# Substitutions in a minibinder for an ArsR-type helix-turn-helix protein

The starting design is an 88-residue minibinder with three helices and a long, aspartate-rich loop. Its target is an HTH arsR-type domain-containing protein from the Parcubacteria group. None of these binders has been made or tested, and all structures and binding effects are predictions.

Target sequence: MSKHWVNIFKALGNINRIKIITMLVSGKSMTVTEISQEIKVSLKSTSRHLFILKNMELLESEGKNGHVFYSINKNAPVDFKQAIKLFC

Starting design: DFVDKLLKMLKGKKKVKFGEEDLKKAYRFLPFQSFMLKVIMETVENGDDDDDDDDDDDDSEENKKELKKLVKRAYKKKKKIEKALLGQ

Binder helix 2 runs along the target from M1 to G13, laying F32, F35, M36 and V39 around target F9. Helix 3 reaches target I15 and F87, helix 1 rests against target L86, and the acidic loop meets polar residues such as target R48. The starting design is the initial running best, and a design's substitutions are kept only if it improves on the running best.

## V39T/I40V/V44Y

Consider V39T/I40V/V44Y. Relative to the running best, predicted affinity is lowered. On helix 2, T39 still meets target F9 and K10, and V40 still meets L12, but Y44 gives up the contact with target G13. A more polar side chain at 39 and a shorter one at 40 may cover this surface less well, though the three effects cannot be separated.

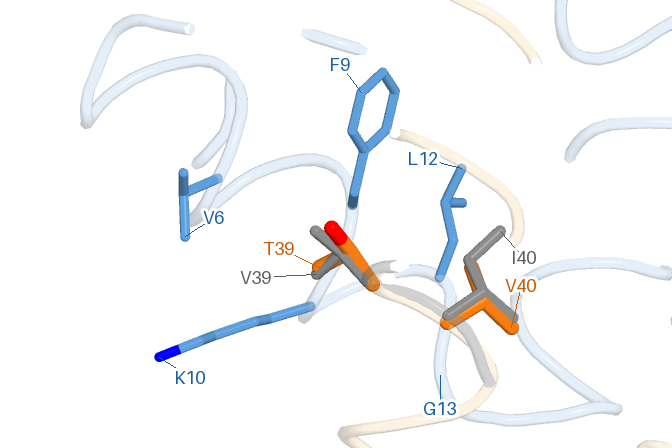
V39T and I40V beside target F9, K10 and L12, with old side chains gray, new ones orange and target residues blue. Only one of the repeated predictions is pictured each time, with dashes for its possible hydrogen bonds; the text goes by what most predictions agree on, which may be fewer bonds.

## F32Y/F35A/D56G

F32Y/F35A/D56G renders the binder neither more nor less potent in the prediction. Y32 keeps an aromatic ring against target F9, D79, F80 and A83, while losing M1 and W5. The small A35 trades target M1, V6 and F9 for W5, and loop residue 56 had only grazed the target. Binder M36 gains target L12 and F80, which may compensate.

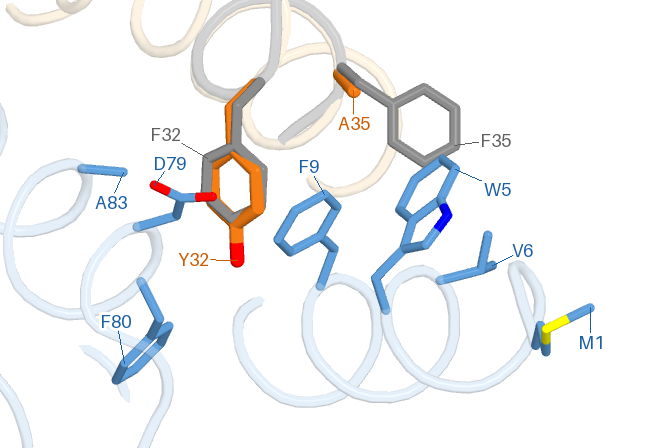
F32Y and F35A with target M1, W5, F9 and F80.

## T43E/D59S

What T43E/D59S does, basically, is leave predicted binding as it was. E43 on helix 2 keeps target G13 and also reaches K10, but forms no salt bridge with it. Loop residue 59 has no lasting contact in either form.

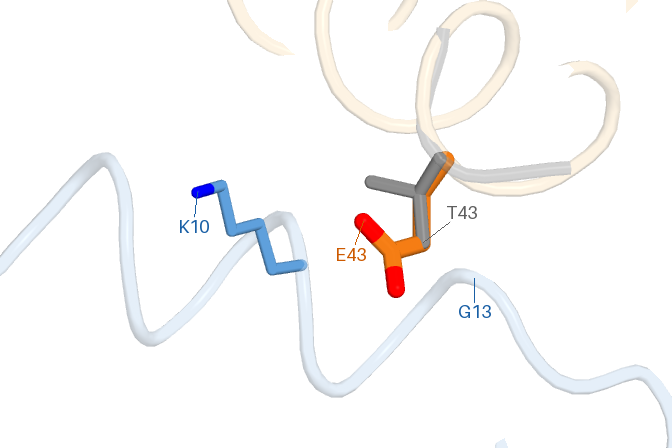
T43E next to target K10 and G13.

## D53K/K77M

With D53K/K77M, predicted affinity is neither raised nor lowered. The loop loses its salt bridge to target R48. On helix 3, M77 replaces hydrogen bonds to the backbone of target L86 and C88 with nonpolar contact to L86. These polar links seem dispensable, perhaps because water competes for them.

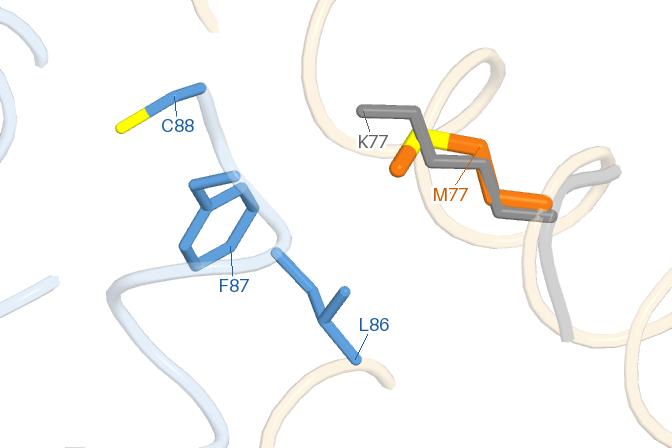
K77M near target L86, F87 and C88.

## I40K/D56S

I40K/D56S renders the binder far less potent in the prediction, and the complex can no longer be modelled reliably. Since the loop has already accepted glycine at 56, suspicion falls on I40K. It would put a charge where isoleucine lay against target L12, and stripping water from a charged group is costly.

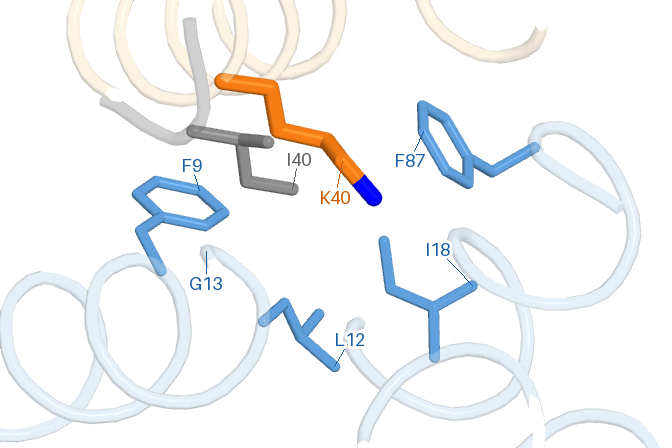
I40K with target F9, L12, I18 and F87.

## D53E/L67F

What D53E/L67F does is reduce predicted binding. E53 loses the salt bridge to target R48, but so did K53 without evident harm, which points to helix 3. There F67 keeps target G13, N14 and I15 and adds I18, while binder Q33 loses target A83 and binder M36 loses F87. The larger ring may be wedging helix 2 away.

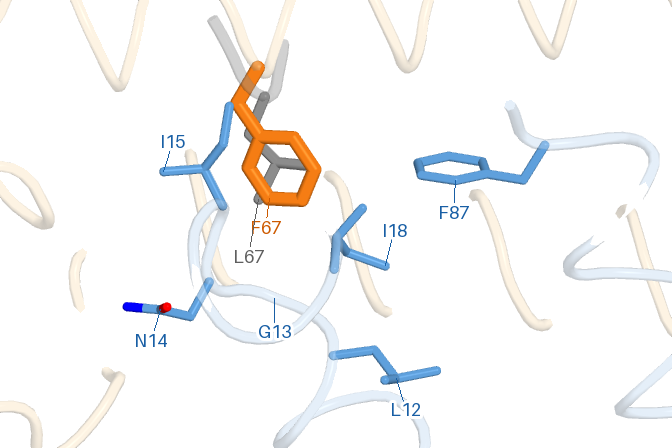
L67F against target G13, N14, I15 and I18.

## F35E/D53P/E66I

Consider F35E/D53P/E66I. Predicted affinity stays about level with the running best. E35 still touches target M1 and F9, and I66 on helix 3 still touches target I15. The salt bridges from binder 53 to target R48 and from 66 to K19 disappear, while binder D52 finds target K44. Position 35 accepts even a charge, suggesting that it lies at the rim of the interface.

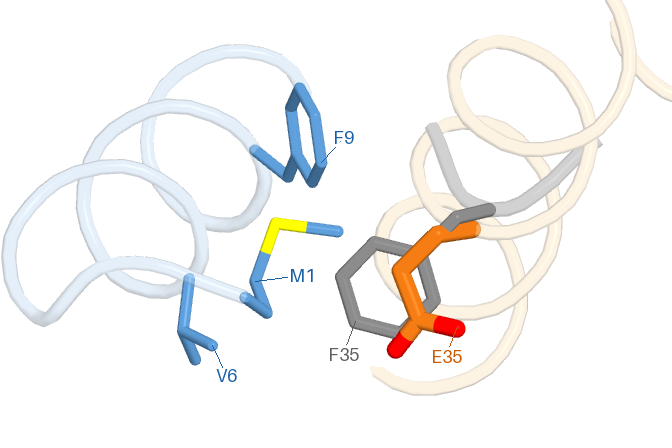
F35E beside target M1, V6 and F9.

## F32E/V39A/D55E

F32E/V39A/D55E is predicted to render the binder much less potent. E32 gives up the ring's contacts with target M1, W5, F9, F80 and A83 and brings a negative charge close to target D79. A39 loses target K10, and E55 loses the loop's hydrogen bonds to target S42 and S45. Lost nonpolar burial and repulsion make F32E the likeliest cause, though it is not isolated.

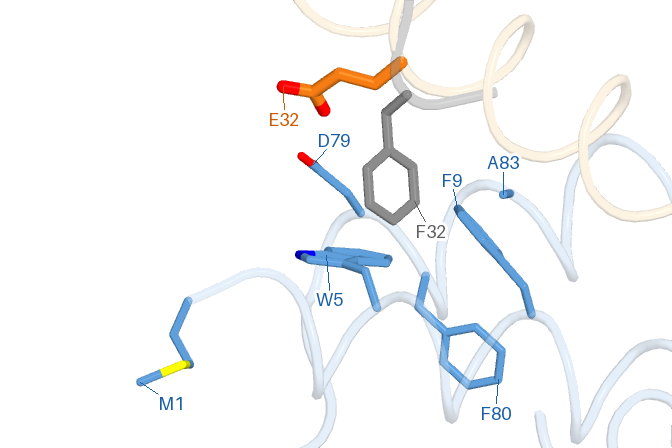
F32E among target W5, F9, D79 and F80.

## L10I/D59S

L10I/D59S basically leaves computed binding as it was. L10 on helix 1 only brushed target L86, and I10 no longer holds that contact; residue 59 again stays clear. Binder D1 and D4 gain salt bridges to target K85, with no evident net benefit.

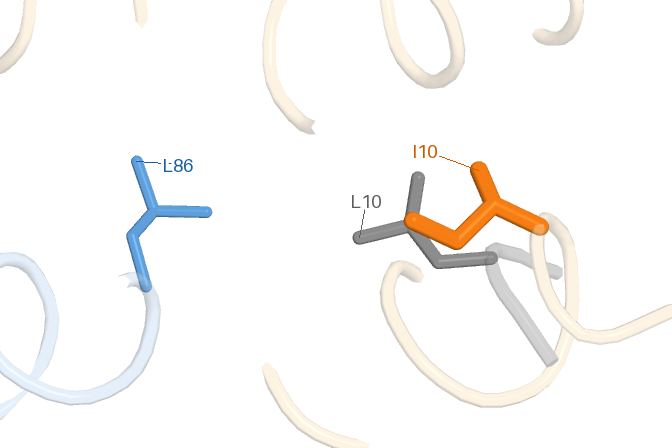
L10I near target L86.

## F29Y/D49I

Take F29Y/D49I. Predicted affinity is neither raised nor lowered. On helix 2, Y29 keeps target Q82 and exchanges A83 and L86 for D79, a polar neighbour compatible with its hydroxyl. The loop gives up only a glancing contact with target R17.

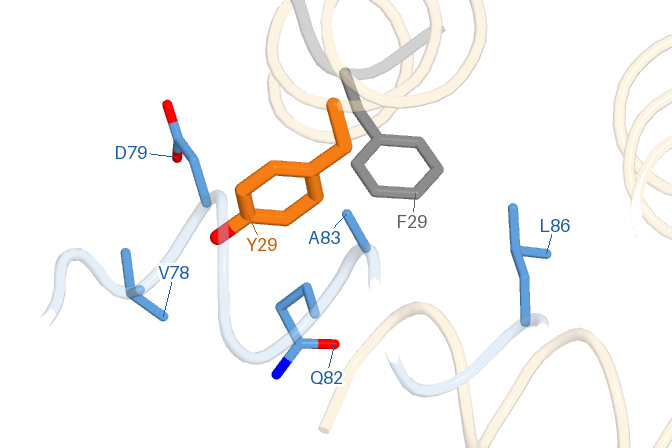
F29Y with target D79, Q82, A83 and L86.

## F29Y/I40F

F29Y/I40F renders the binder less potent in the prediction. Y29 now touches only target Q82, but it was tolerated in the previous design, so I40F is the stronger suspect. F40 adds target F9 and I18 to L12, while binder L67 loses target N14. More contacts need not mean a better fit: with valine, lysine and phenylalanine all appearing in poorer designs, this site seems to suit isoleucine's size and shape.

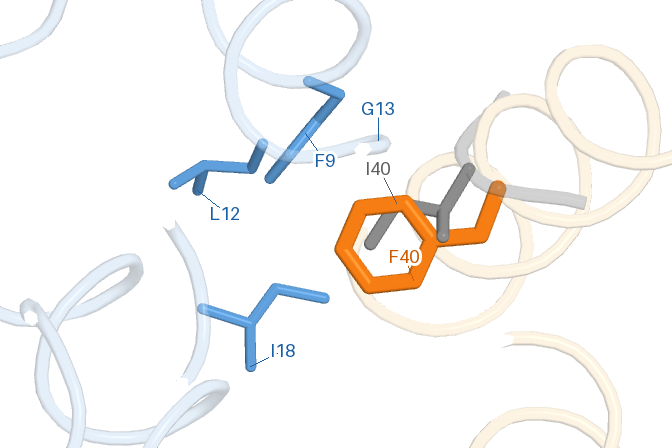
I40F among target F9, L12 and I18.

## D49E/D51Q/N63H

What D49E/D51Q/N63H does is leave predicted binding about the same. The loop sheds faint contacts with target R17 and R48, and H63 on helix 3 leans on target I15 as the asparagine did. Little changes at the interface.

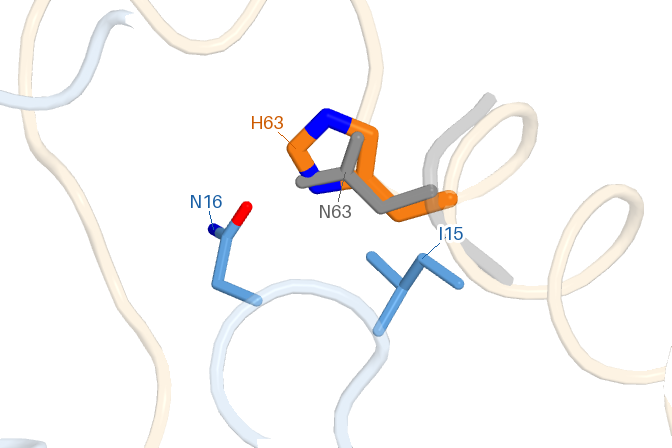
N63H beside target I15 and N16.

## A74V/I81M

Consider A74V/I81M. Predicted affinity is raised, and this design becomes the running best, with both substitutions carried forward. On helix 3, V74 touches target L86 as well as F87, and M81 reaches L86, which the isoleucine did not. A slightly larger side chain and a longer, flexible one plausibly bury more of this nonpolar patch, though their shares are unknown.

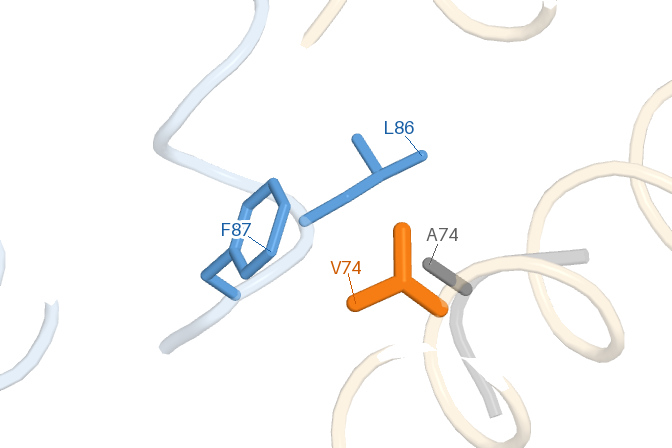
A74V against target L86 and F87.

## F2I/G47N/L70F

F2I/G47N/L70F renders the binder more potent in the prediction, so all three substitutions join the running best. F70 on helix 3 meets target I18 and F87, as the leucine did, and its ring may fill that space more fully. I2 on helix 1 loosens contact with target Q82, and N47 in the loop stays off the target, while binder D57 gains target V41. These contacts do not clearly explain the gain.

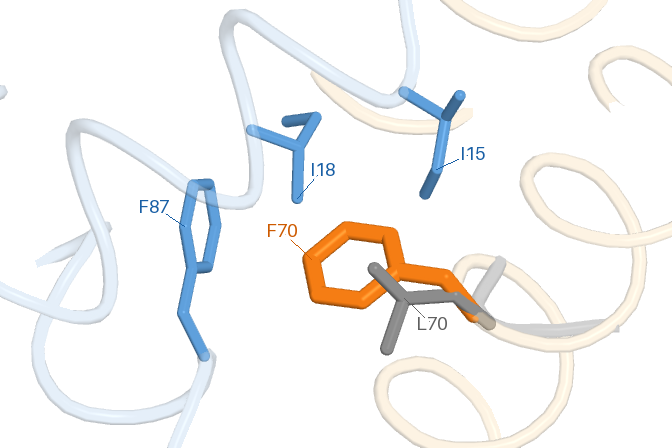
L70F with target I15, I18 and F87.

## I2H/Q33I/D57L

In the prediction, what I2H/Q33I/D57L does is leave binding as it was. H2 still only skims target Q82, and L57 lets go of target V41. On helix 2, I33 cannot make glutamine's hydrogen bond to the backbone of target A83, but stays against A83 and L86. Nonpolar contact appears to be enough here.

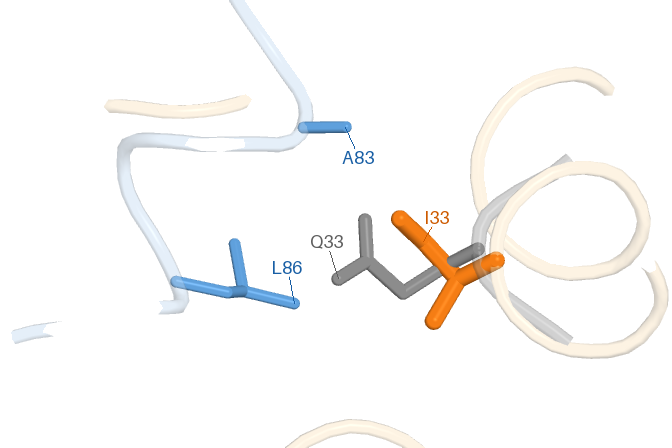
Q33I next to target A83 and L86.

## F35N/F70L/A84L

With F35N/F70L/A84L, predicted affinity is about unchanged. N35 retains only target M1, another sign that 35 is permissive, and residue 84 stays clear of the target. L70 keeps target I18 and F87. Restoring leucine at no apparent cost cautions against crediting L70F alone for the earlier gain.

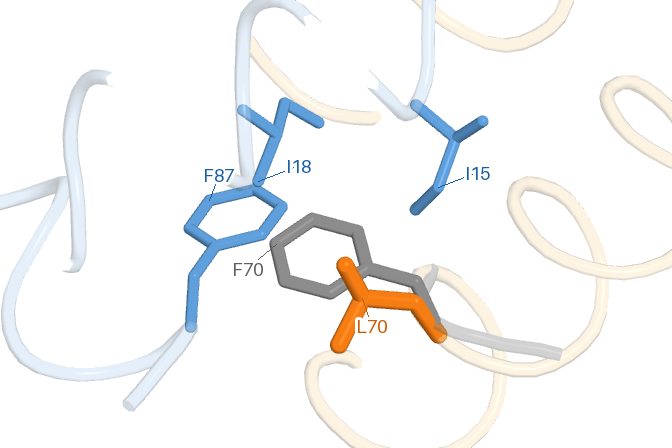
F70L beside target I18 and F87.

## L7K/F70L

L7K/F70L renders the binder less potent in the prediction. On helix 1, K7 exchanges a light touch on target L86 for a hydrogen bond to the backbone of K85, and binder Q33 loses its hold on target A83. L70 keeps its partners and was just tolerated, so L7K is the likelier cause. A charge here may disturb the nonpolar packing near target L86.

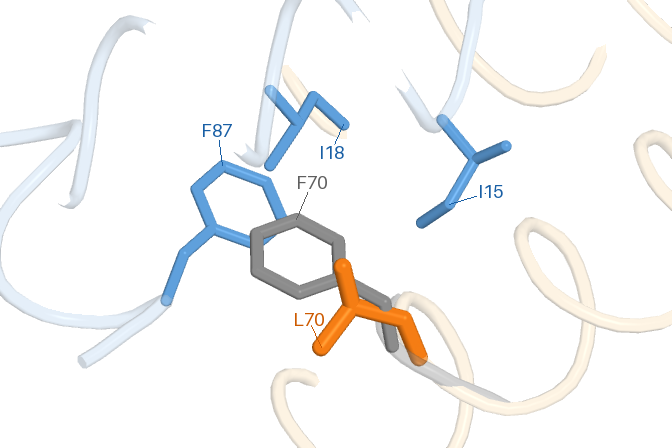
F70L with target I15, I18 and F87.

## Q33E/L67F

What Q33E/L67F does is sharply reduce predicted binding. E33 leaves target A83 and L86 for F87; its carboxylate cannot donate glutamine's hydrogen bond and, unlike isoleucine, is poorly suited to nonpolar surroundings. F67 loses target G13 and N14 and reaches I18. Both designs with F67 fare worse, so each substitution may contribute.

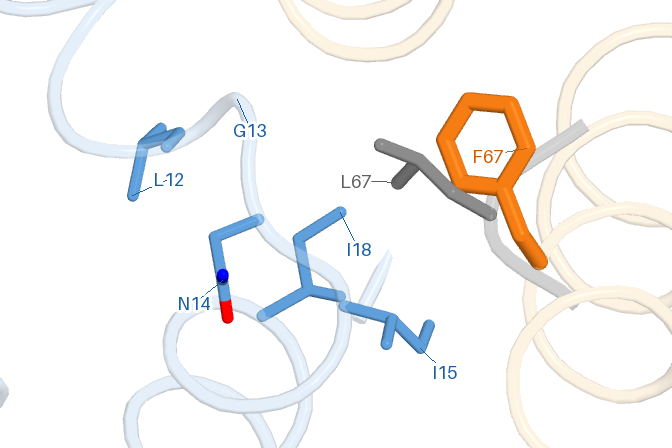
L67F near target G13, N14, I15 and I18.

## F32I/E66R

Consider F32I/E66R. Predicted affinity is greatly lowered, and no dependable bound arrangement emerges. Isoleucine is nonpolar, but probably cannot span target M1, W5, F9, D79 and A83 as a ring does. R66 would put a positive charge by target K19, which could be worse than merely losing the salt bridge, as I66 did. Either or both may be responsible.

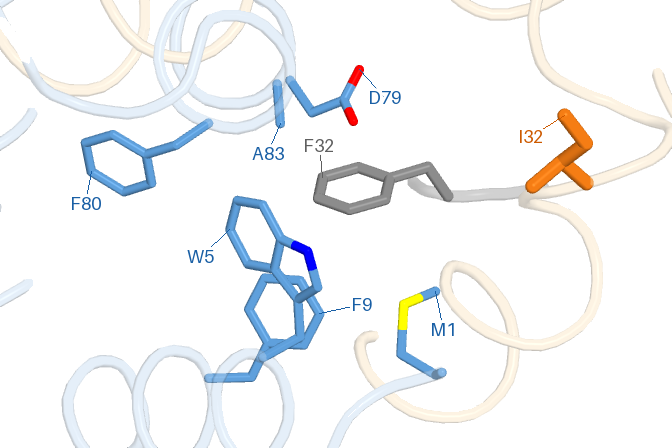
F32I laid onto the earlier design's pose, with target W5, F9, D79 and A83.

## What the target wants from a binder

The best design overall carries F2I/G47N/L70F/A74V/I81M. It is predicted to bind better than the starting design, with a confidently modelled interface.

Final design: DIVDKLLKMLKGKKKVKFGEEDLKKAYRFLPFQSFMLKVIMETVENNDDDDDDDDDDDDSEENKKELKKFVKRVYKKKKKMEKALLGQ

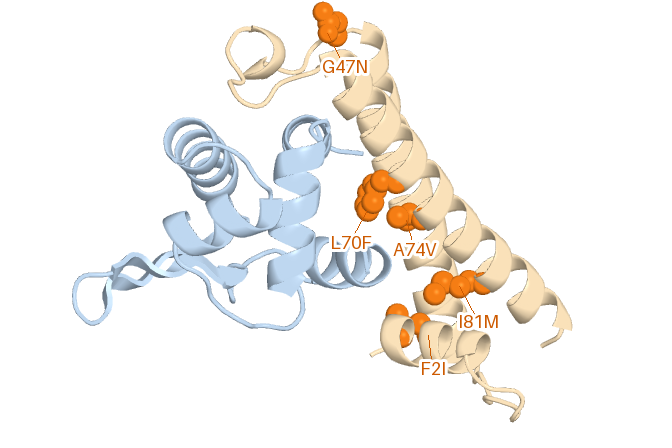
The whole final complex, with the target pale blue, the binder pale orange and side chains that differ from the start as orange spheres.

The predictions favor close nonpolar coverage of target F9, L12, A83, L86 and F87 by binder helices 2 and 3. Because substitutions came in groups, the preferences at single positions are inferences.

On helix 2, the predictions favor an aromatic ring at 32, either phenylalanine or tyrosine, and isoleucine at 40 against target L12. Position 33 takes glutamine or isoleucine. M36 and V39 also cover target F9; the former was never varied, and the latter changed only in poorer designs.

On helix 3, they favor leucine at 67 over target G13 to I15, and phenylalanine or leucine at 70 against target I18 and F87. Valine at 74 together with methionine at 81 extends the coverage of target L86.

Binder positions 29, 35, 43, 63 and 77 accept the changes tried, as does much of the acidic loop, whose individual salt bridges seem to matter little. The predictions argue against charges at 7, 32, 33 and 40, extra bulk at 40 or 67, smaller side chains at 32 or 40, and possibly a positive charge at 66 facing target K19.